Mutating a nanobody against ribosomal protein L30e

The target is the archaeal 50S ribosomal protein L30e: MSESKSKMTLLNQNLRVLVKTGKIVMGEKNVLRNLRTGQVKLLILAGNMPAAKKAEVLHQVSLQNRKVEVFSYPGSSIDLGNQAGRPHMVSAIAVEQAGDSKILDVVKEFS

The starting nanobody, numbered sequentially along its chain, is: DVQLQASGGGSVQAGGSLRLSCVASQNISSFSLMGWYRQVPGSQRERVALISNDITVYAGSVEGRFTISRDNAKNSIYLQMNNLKPEDSAVYYCRALNGRDYWGQGTQVTVSS

Predicted starting complex, target first:
Amino acid sequence: MSESKSKMTLLNQNLRVLVKTGKIVMGEKNVLRNLRTGQVKLLILAGNMPAAKKAEVLHQVSLQNRKVEVFSYPGSSIDLGNQAGRPHMVSAIAVEQAGDSKILDVVKEFS
Amino acid sequence: DVQLQASGGGSVQAGGSLRLSCVASQNISSFSLMGWYRQVPGSQRERVALISNDITVYAGSVEGRFTISRDNAKNSIYLQMNNLKPEDSAVYYCRALNGRDYWGQGTQVTVSS
């Protein structure tokens, strides 16, 4: 589908800029710790995250005294890791600052 | 505050063309994305086309027939709609996003068979 390809192109372009210029935390364990102590604005979850883990993450988000946006990335943890420039899977990314990326607005459009 | 004014709607027979315009009250280079949406009574508003970072995204039902474009000098985006079909009949809205969500007033497009 041409629309799905264009959507993924826009998301991935902004993810690459986010990783280069933003303030982020990668990895499920690090993200959960960062939610408790950090200033997360957006949480990006791999599309293949198991339901039980997603529920745990959403529960931790609900405990925060501030609004944290949650976005399910349409690709797998392999795809997300590739866009983050990592040689391994990445199941979650916490965004504190978008840097030069437009990621905060782009995910709002596709939520 | 940002104001978006959409225009260019009207009535046309199937196979015809229309061009929608949306003029912003401020420099459109400041928006992360802009786009066109449409709604028929009783249905949810659906995305038709958007433009961001020179990347365009189209709904499958309009791809190849509709073209979104941007003119920064005129603070405007456009939707060129070719080979119109009765199912394209709807109220068309323009949208802009820069952390905040802005919507224009709708413009009616009616395509008769």
């Amino acid at each position: 589908m041409s629309e799905s390809k264009s959507k993924m192109t826009l998301l991935n372009q902004n993810l690459r800029v986010l990783v280069k210029t933003g303030k982020i935390v990668m990895g499920e364990k690090n993200v959960l710790r960062n939610l408790r102590t950090g200033q997360v604005k957006l949480l990006i979850l791999a599309g293949n995250m198991p339901a039980a883990k997603k529920a745990e993450v959403l529960h931790q988000v609900s405990l925060q005294n501030r609004k944290v946006e949650v976005f399910s990335y349409p690709g797998s943890s392999i795809d997300l890791g590739n866009q983050a420039g990592r040689p391994h899977m990445v199941s979650a990314i916490a965004v504190e600052q978008a840097g030069d990326s437009k990621i905060l607005d782009v995910v709002k459009e596709f939520s | 505050d940002v104001q978006l004014q959409a225009s260019g709607g009207g009535s046309v027979q199937a196979g015809g063309s229309l061009r929608l315009s949306c003029v912003a009250s401020q420099n459109i280079s400041s928006f992360s994305l802009m786009g066109w949406y449409r709604q028929v009574p009783g249905s949810q508003r659906e995305r038709v086309a958007l433009i961001s970072n020179d990347i365009t995204v189209y709904a499958g039902s309009v791809e190849g027939r509709f073209t979104i474009s941007r003119d920064n000098a005129k603070n405007s985006i456009y939707l060129q709609m070719n080979n119109l079909k009765p199912e394209d009949s709807a109220v068309y809205y323009c949208r802009a996003l820069n952390g905040r969500d802005y919507w224009g007033q709708g413009t009616q497009v009616t395509v008769s068979s």

Every structure and every effect on binding described here is computed, not measured.

1. The first mutant is L50->Y/G99->K. In the starting nanobody, L50 of CDR2 rests against the target's E109 and F110, while G99 of CDR3 makes a backbone hydrogen bond to the target's D105. Under these mutations, predicted binding is essentially unaffected. Y50 keeps E109 but loses F110, and K99 adds a backbone hydrogen bond to the target's K108, so a loss and a gain may cancel. The starting design remains the baseline, meaning the best design so far.

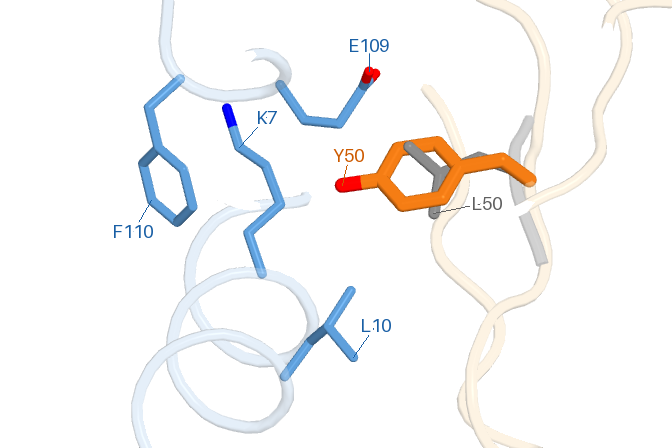
L50->Y near target K7, L10, E109 and F110, with the old side chain gray, the new one orange and target residues blue. Only one of the repeated predictions is pictured each time, with dashes for its possible hydrogen bonds; the text goes by what most predictions agree on, which may be fewer bonds.

2. Next comes L33->H/N98->H. The nanobody's L33, in CDR1, lies against target E109, and its N98, in CDR3, only grazes target D105. In this mutant, predicted recognition of the target is far poorer than in the baseline. The complex cannot be modelled reliably, so there are no new contacts to interpret and neither histidine can be singled out. Both are discarded.

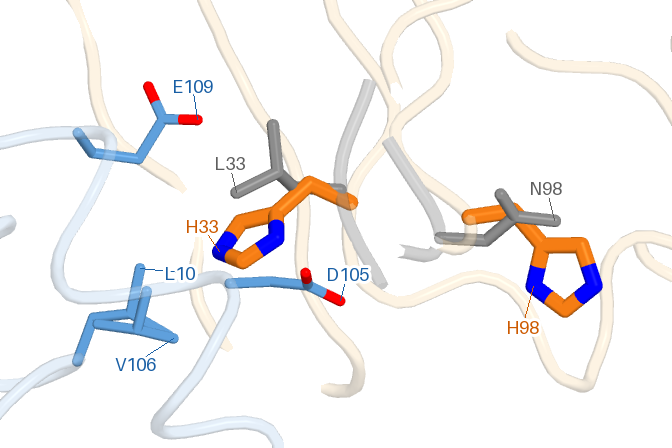
L33->H/N98->H with target L10, D105, V106 and E109.

3. L33->H/T56->N again replaces the leucine beside target E109, now together with CDR2's T56, which brushes target S6. Once these mutations are made, the modelled interaction is undermined. H33 touches D105 and hydrogen-bonds to E109, while N56 stays peripheral. However, the nanobody's R47 and L50 both lose target F110, and R47 comes near the like-charged target K7. The new hydrogen bond may not repay those changes, and the baseline stands.

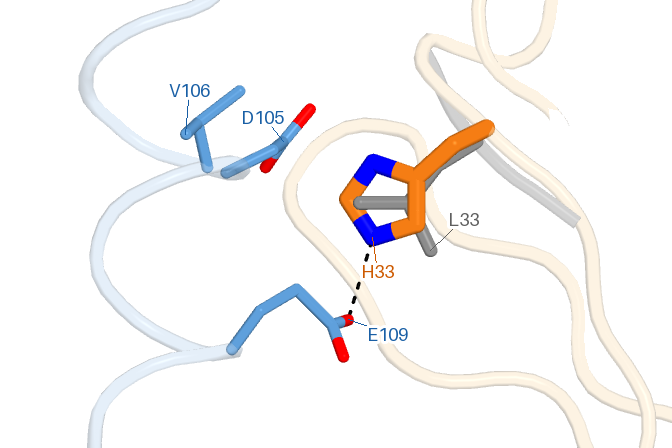
L33->H with target D105, V106 and E109.

4. L50->P/G99->A alters the leucine that meets target E109 and F110 and the glycine whose backbone bonds to target D105. The predicted effect on binding is strongly detrimental, and no dependable arrangement of the complex emerges. Proline lacks a backbone NH and could distort the strand leading into CDR2, although the alanine's share is unknown. Neither mutation is kept.

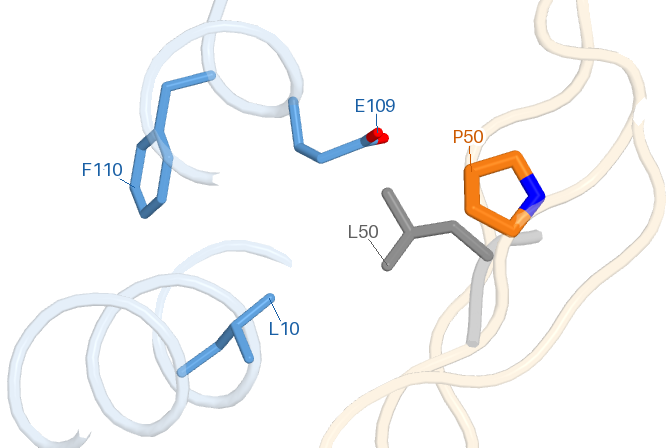
L50->P with target L10, E109 and F110.

5. In V57->I/G99->Q, the residues replaced are a CDR2 valine touching target S6 and, again, the glycine bonded to target D105. Against the target, this form is predicted to perform better than the baseline. I57, longer by one carbon, reaches E3 and F110 as well as S6. Q99 keeps the backbone bond to D105 and adds one to K108. Lysine made that same bond in mutant 1 without a net gain, so fuller packing at position 57 may matter, but the contributions are not separated. Both mutations enter the baseline.

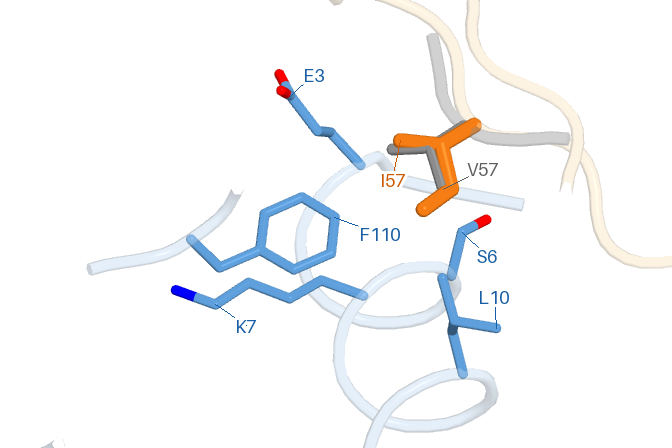
V57->I with target E3, S6, K7, L10 and F110.

6. L97->F/N98->R changes neighbors in CDR3, where L97 leans on target D105 and N98 sits at the edge of that same residue. Under this pair, predicted binding is much worse. The model offers no trustworthy placement of the nanobody. Larger side chains may crowd the loop against the target helix, even though arginine would seem to complement an aspartate. The baseline is unchanged.

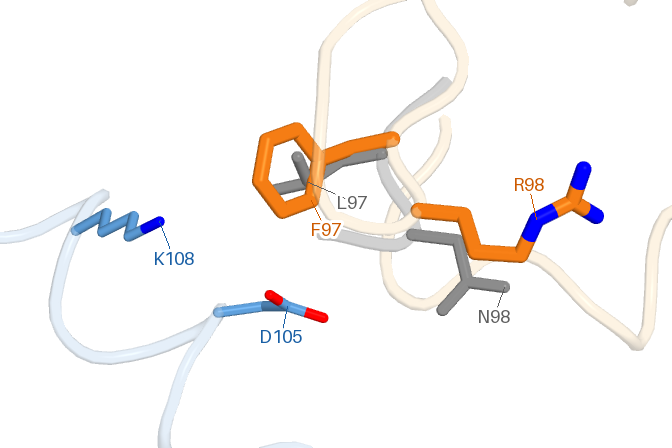
L97->F/N98->R with target D105 and K108.

7. T56->N/L97->A replaces the threonine that skims target S6 and the leucine that lies against target D105. In this mutant, predicted recognition is improved over the baseline. N56 remains marginal, and A97 scarcely reaches D105. The nanobody's Y37 also loses its hydrogen bond to target E109, and R47 and L50 lose target F110, so the contacts do not explain the gain. Removing a hydrophobic group from beside a charged aspartate might help, but alanine is not tested alone. The baseline now carries I57, Q99, N56 and A97.

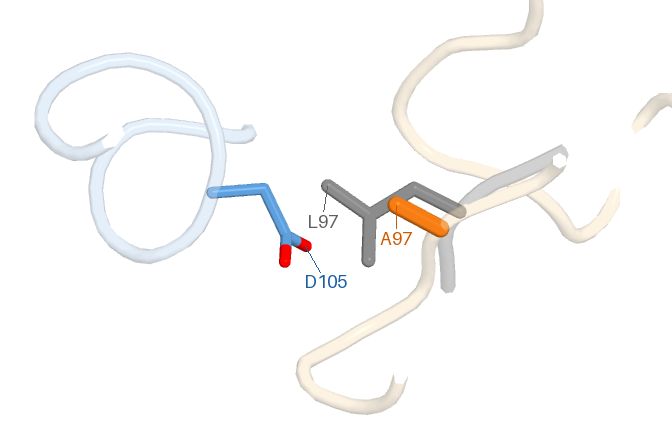
L97->A with target D105.

8. The next mutant is A97->F/Q99->G. In the baseline, A97 has little contact with target D105, while Q99 touches target L104 and makes backbone hydrogen bonds to D105 and K108. Once the pair is introduced, the modelled interaction is severely undermined. F97 presses against D105 and K108, but G99 retains only the bond to D105. A ring beside charged side chains is probably a poor substitute for the glutamine's contacts, which is consistent with mutant 6. Both mutations are dropped.

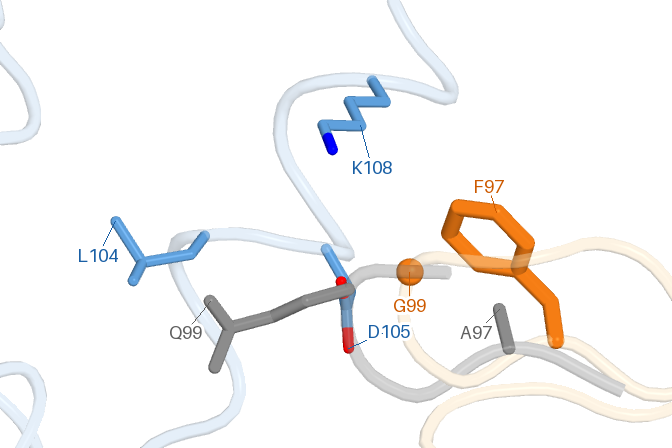
A97->F/Q99->G with target L104, D105 and K108.

9. N53->D/N98->R involves CDR2's N53, which hydrogen-bonds to target Q13 and K102, and the asparagine at the fringe of target D105. The predicted effect on binding is about neutral. D53 exchanges the hydrogen bonds for a salt bridge with K102, apparently an even trade, and the nanobody's I55 picks up Q13. R98 hardly engages D105. Its apparent tolerance here suggests that arginine alone does not account for mutant 6. The baseline stays.

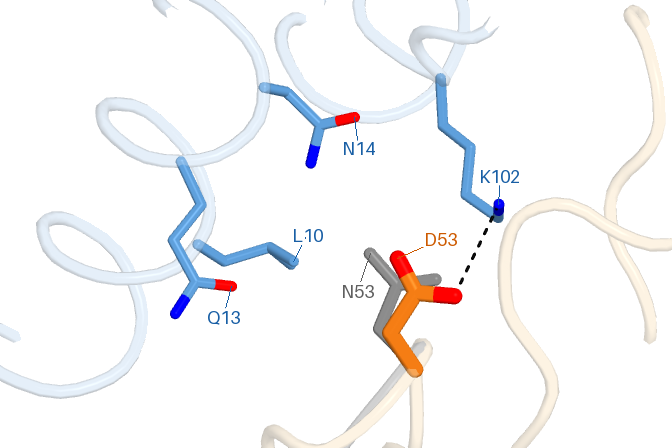
N53->D with target L10, Q13, N14 and K102.

10. N56->A/I57->V shortens adjacent CDR2 residues. N56 just reaches target S6, whereas I57 now sits against target E3, S6 and K7. This form is predicted to perform far worse against the target than the baseline, and its binding geometry is too uncertain to read. Reduced packing on the target's N-terminal helix is a plausible cause, though the alanine may also contribute. Neither is retained.

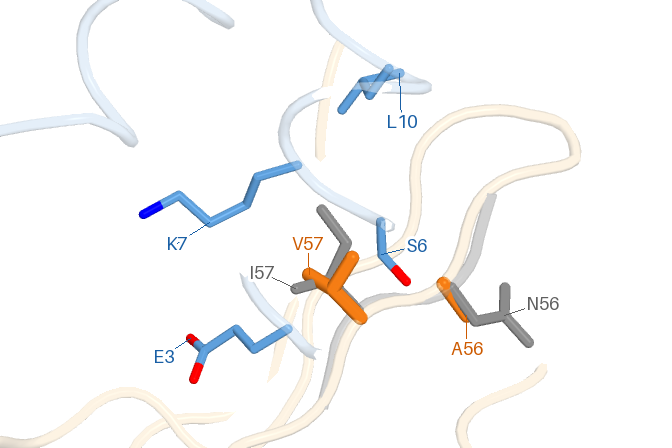
N56->A/I57->V laid onto the baseline's pose, with target E3, S6, K7 and L10.

11. N53->D/N56->V revisits the asparagine bonded to target Q13 and K102 and the one at the margin of target S6. Under these mutations, predicted binding is largely unaffected. D53 again forms a salt bridge with K102, and V56 stays as peripheral as N56. Position 53 seems to accept an amide or an acid, and position 56 seems not to require asparagine. With no gain, the baseline is kept.

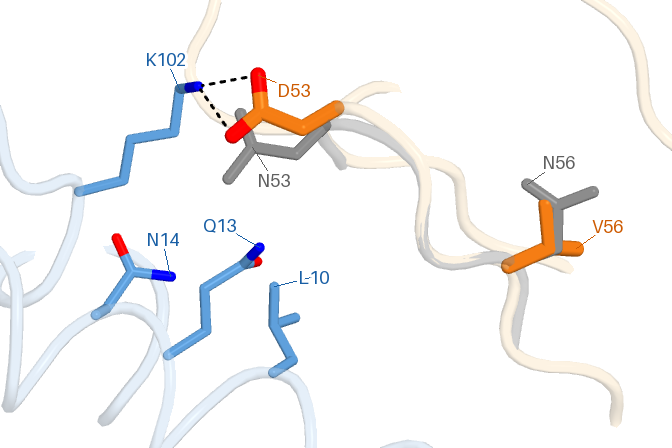
N53->D/N56->V with target L10, Q13, N14 and K102.

12. I57->A/Y58->F replaces the isoleucine covering target E3, S6 and K7 and a CDR2 tyrosine that only skims E3. In this mutant, predicted recognition is far poorer than in the baseline. No reliable complex is obtained. Alanine would remove most of the packing surface at position 57, but the missing tyrosine hydroxyl could matter too. The mutant is set aside.

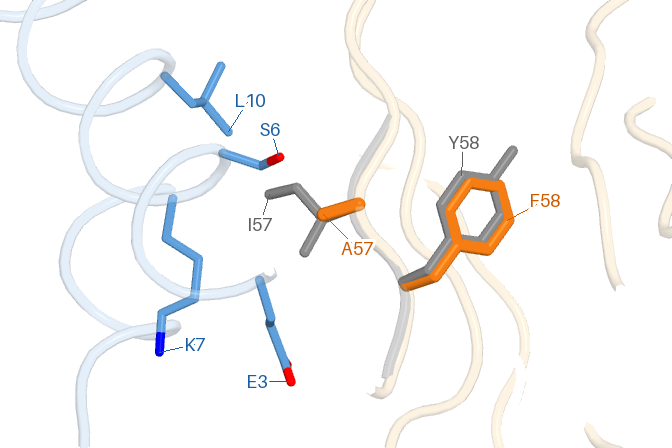
I57->A/Y58->F laid onto the baseline's pose, with target E3, S6, K7 and L10.

13. I57->V/Q99->G restores two starting residues, replacing the isoleucine on target E3, S6 and K7 and the glutamine on target L104, D105 and K108. Once both are reverted, the modelled interaction is weakened. V57 keeps only S6, and G99 only D105. The nanobody's Y37 regains its bond to target E109 and R47 regains target F110, while L33 loses E109. The wider reach of I57 and Q99 therefore seems useful as a pair, and both stay.

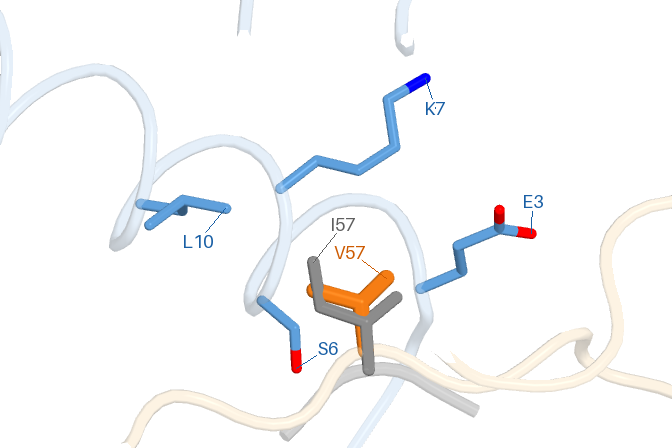
I57->V with target E3, S6, K7 and L10.

14. Y58->R/N98->R puts arginines at positions that lightly touch target E3 and D105, respectively. The predicted effect on binding is strongly detrimental. Neither arginine forms a salt bridge with its acidic neighbor. N56 gains a backbone bond to target S6, but L33 loses target E109, and the framework's E63 loses its hydrogen bond to the backbone of target M1. Since R98 appears tolerated in mutant 9, replacing Y58 is the likelier cause. The baseline holds.

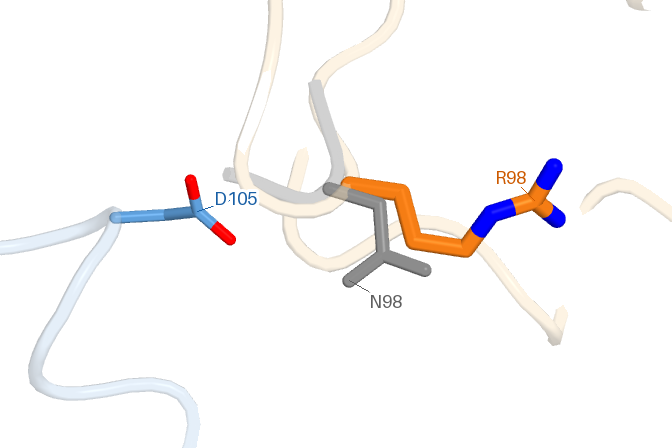
N98->R with target D105.

15. L50->W/A97->P changes the leucine resting on target E109 and the alanine just within reach of target D105. Against the target, this form is predicted to perform much worse than the baseline. The nanobody's position cannot be established. Tryptophan may be too large where tyrosine seemed to fit, or proline may bend CDR3 unfavorably. Neither is carried forward.

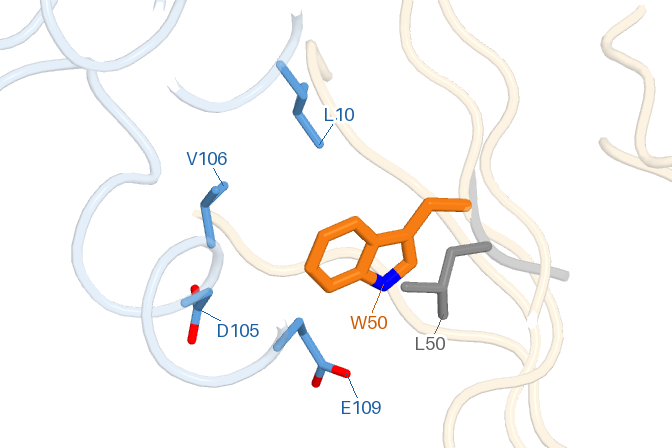
L50->W with target L10, D105, V106 and E109.

16. Y58->F/A59->Y alters consecutive CDR2 residues, each in faint contact with target E3. Under these mutations, predicted binding is worse. F58 stays marginal and Y59 settles against E3, but the nanobody's R47 loses its salt bridge to E3, and E63 loses its bond to target M1. The added ring may gain surface contact at the expense of more valuable polar interactions. The baseline remains.

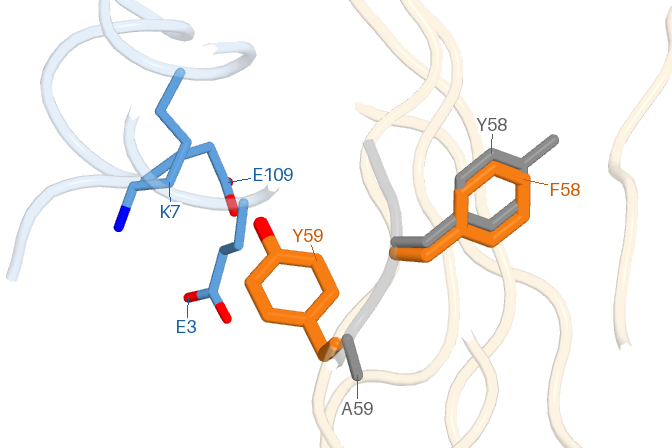
Y58->F/A59->Y with target E3, K7 and E109.

17. Y58->F/N98->Y replaces the tyrosine at the edge of target E3 and the asparagine at the edge of target D105. In this mutant, predicted recognition is far poorer than in the baseline, with no credible model of the complex. F58 still allowed a defined complex in mutant 16, so the ring at position 98 may add to the damage. Both mutations are rejected.

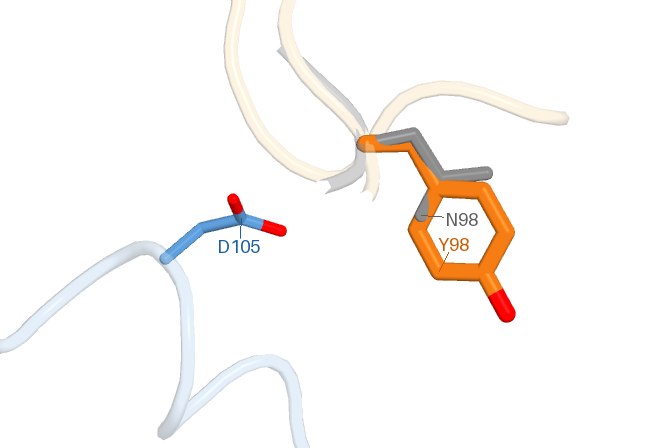
N98->Y laid onto the baseline's pose, with target D105.

The best design overall is mutant 7, which differs from the start by T56->N/V57->I/L97->A/G99->Q. It is predicted to bind far better than the starting nanobody, although confidence in its modelled interface is only moderate.

Its sequence is: DVQLQASGGGSVQAGGSLRLSCVASQNISSFSLMGWYRQVPGSQRERVALISNDINIYAGSVEGRFTISRDNAKNSIYLQMNNLKPEDSAVYYCRAANQRDYWGQGTQVTVSS

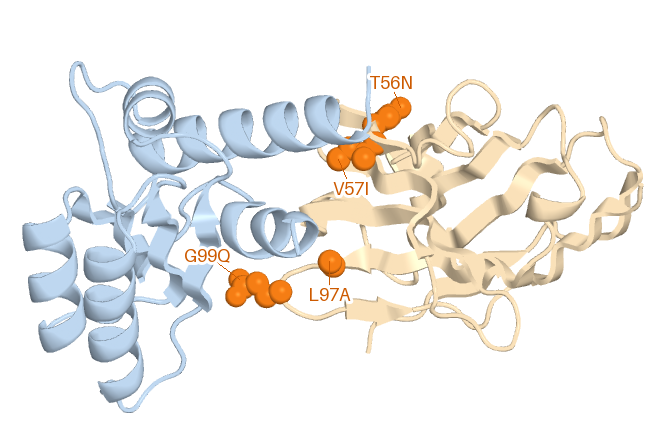
The whole final complex, with the target pale blue, the nanobody pale orange and the side chains that differ from the start as orange spheres.

For this target, the predictions favor aliphatic packing along the N-terminal helix, supported by well-placed polar partners. The nanobody's I55 and I57 cover target E3, S6, K7, T9 and L10, with S52 also against L10. Positive charge at R47 and R95 meets target E109, which leucines 33 and 50 flank, and R47 also pairs with target E3. Position 53 suits asparagine or aspartate facing target K102. Target D105 takes hydrogen bonds from S32 and from Q99, whose backbone bond to K108 and contact with L104 extend the interface. A small residue at 97 accompanies the best result.

The predictions discourage shortening I57, returning Q99 to glycine, histidine at 33, proline or tryptophan at 50, proline at 97, and rings at 59, 97 or 98. Every mutant that replaces Y58 also fares worse, despite that residue's slight contact. Because all mutations come in pairs, these preferences are inferences. Together they favor modest changes that preserve the existing salt bridges over added bulk or a charge placed merely near its opposite.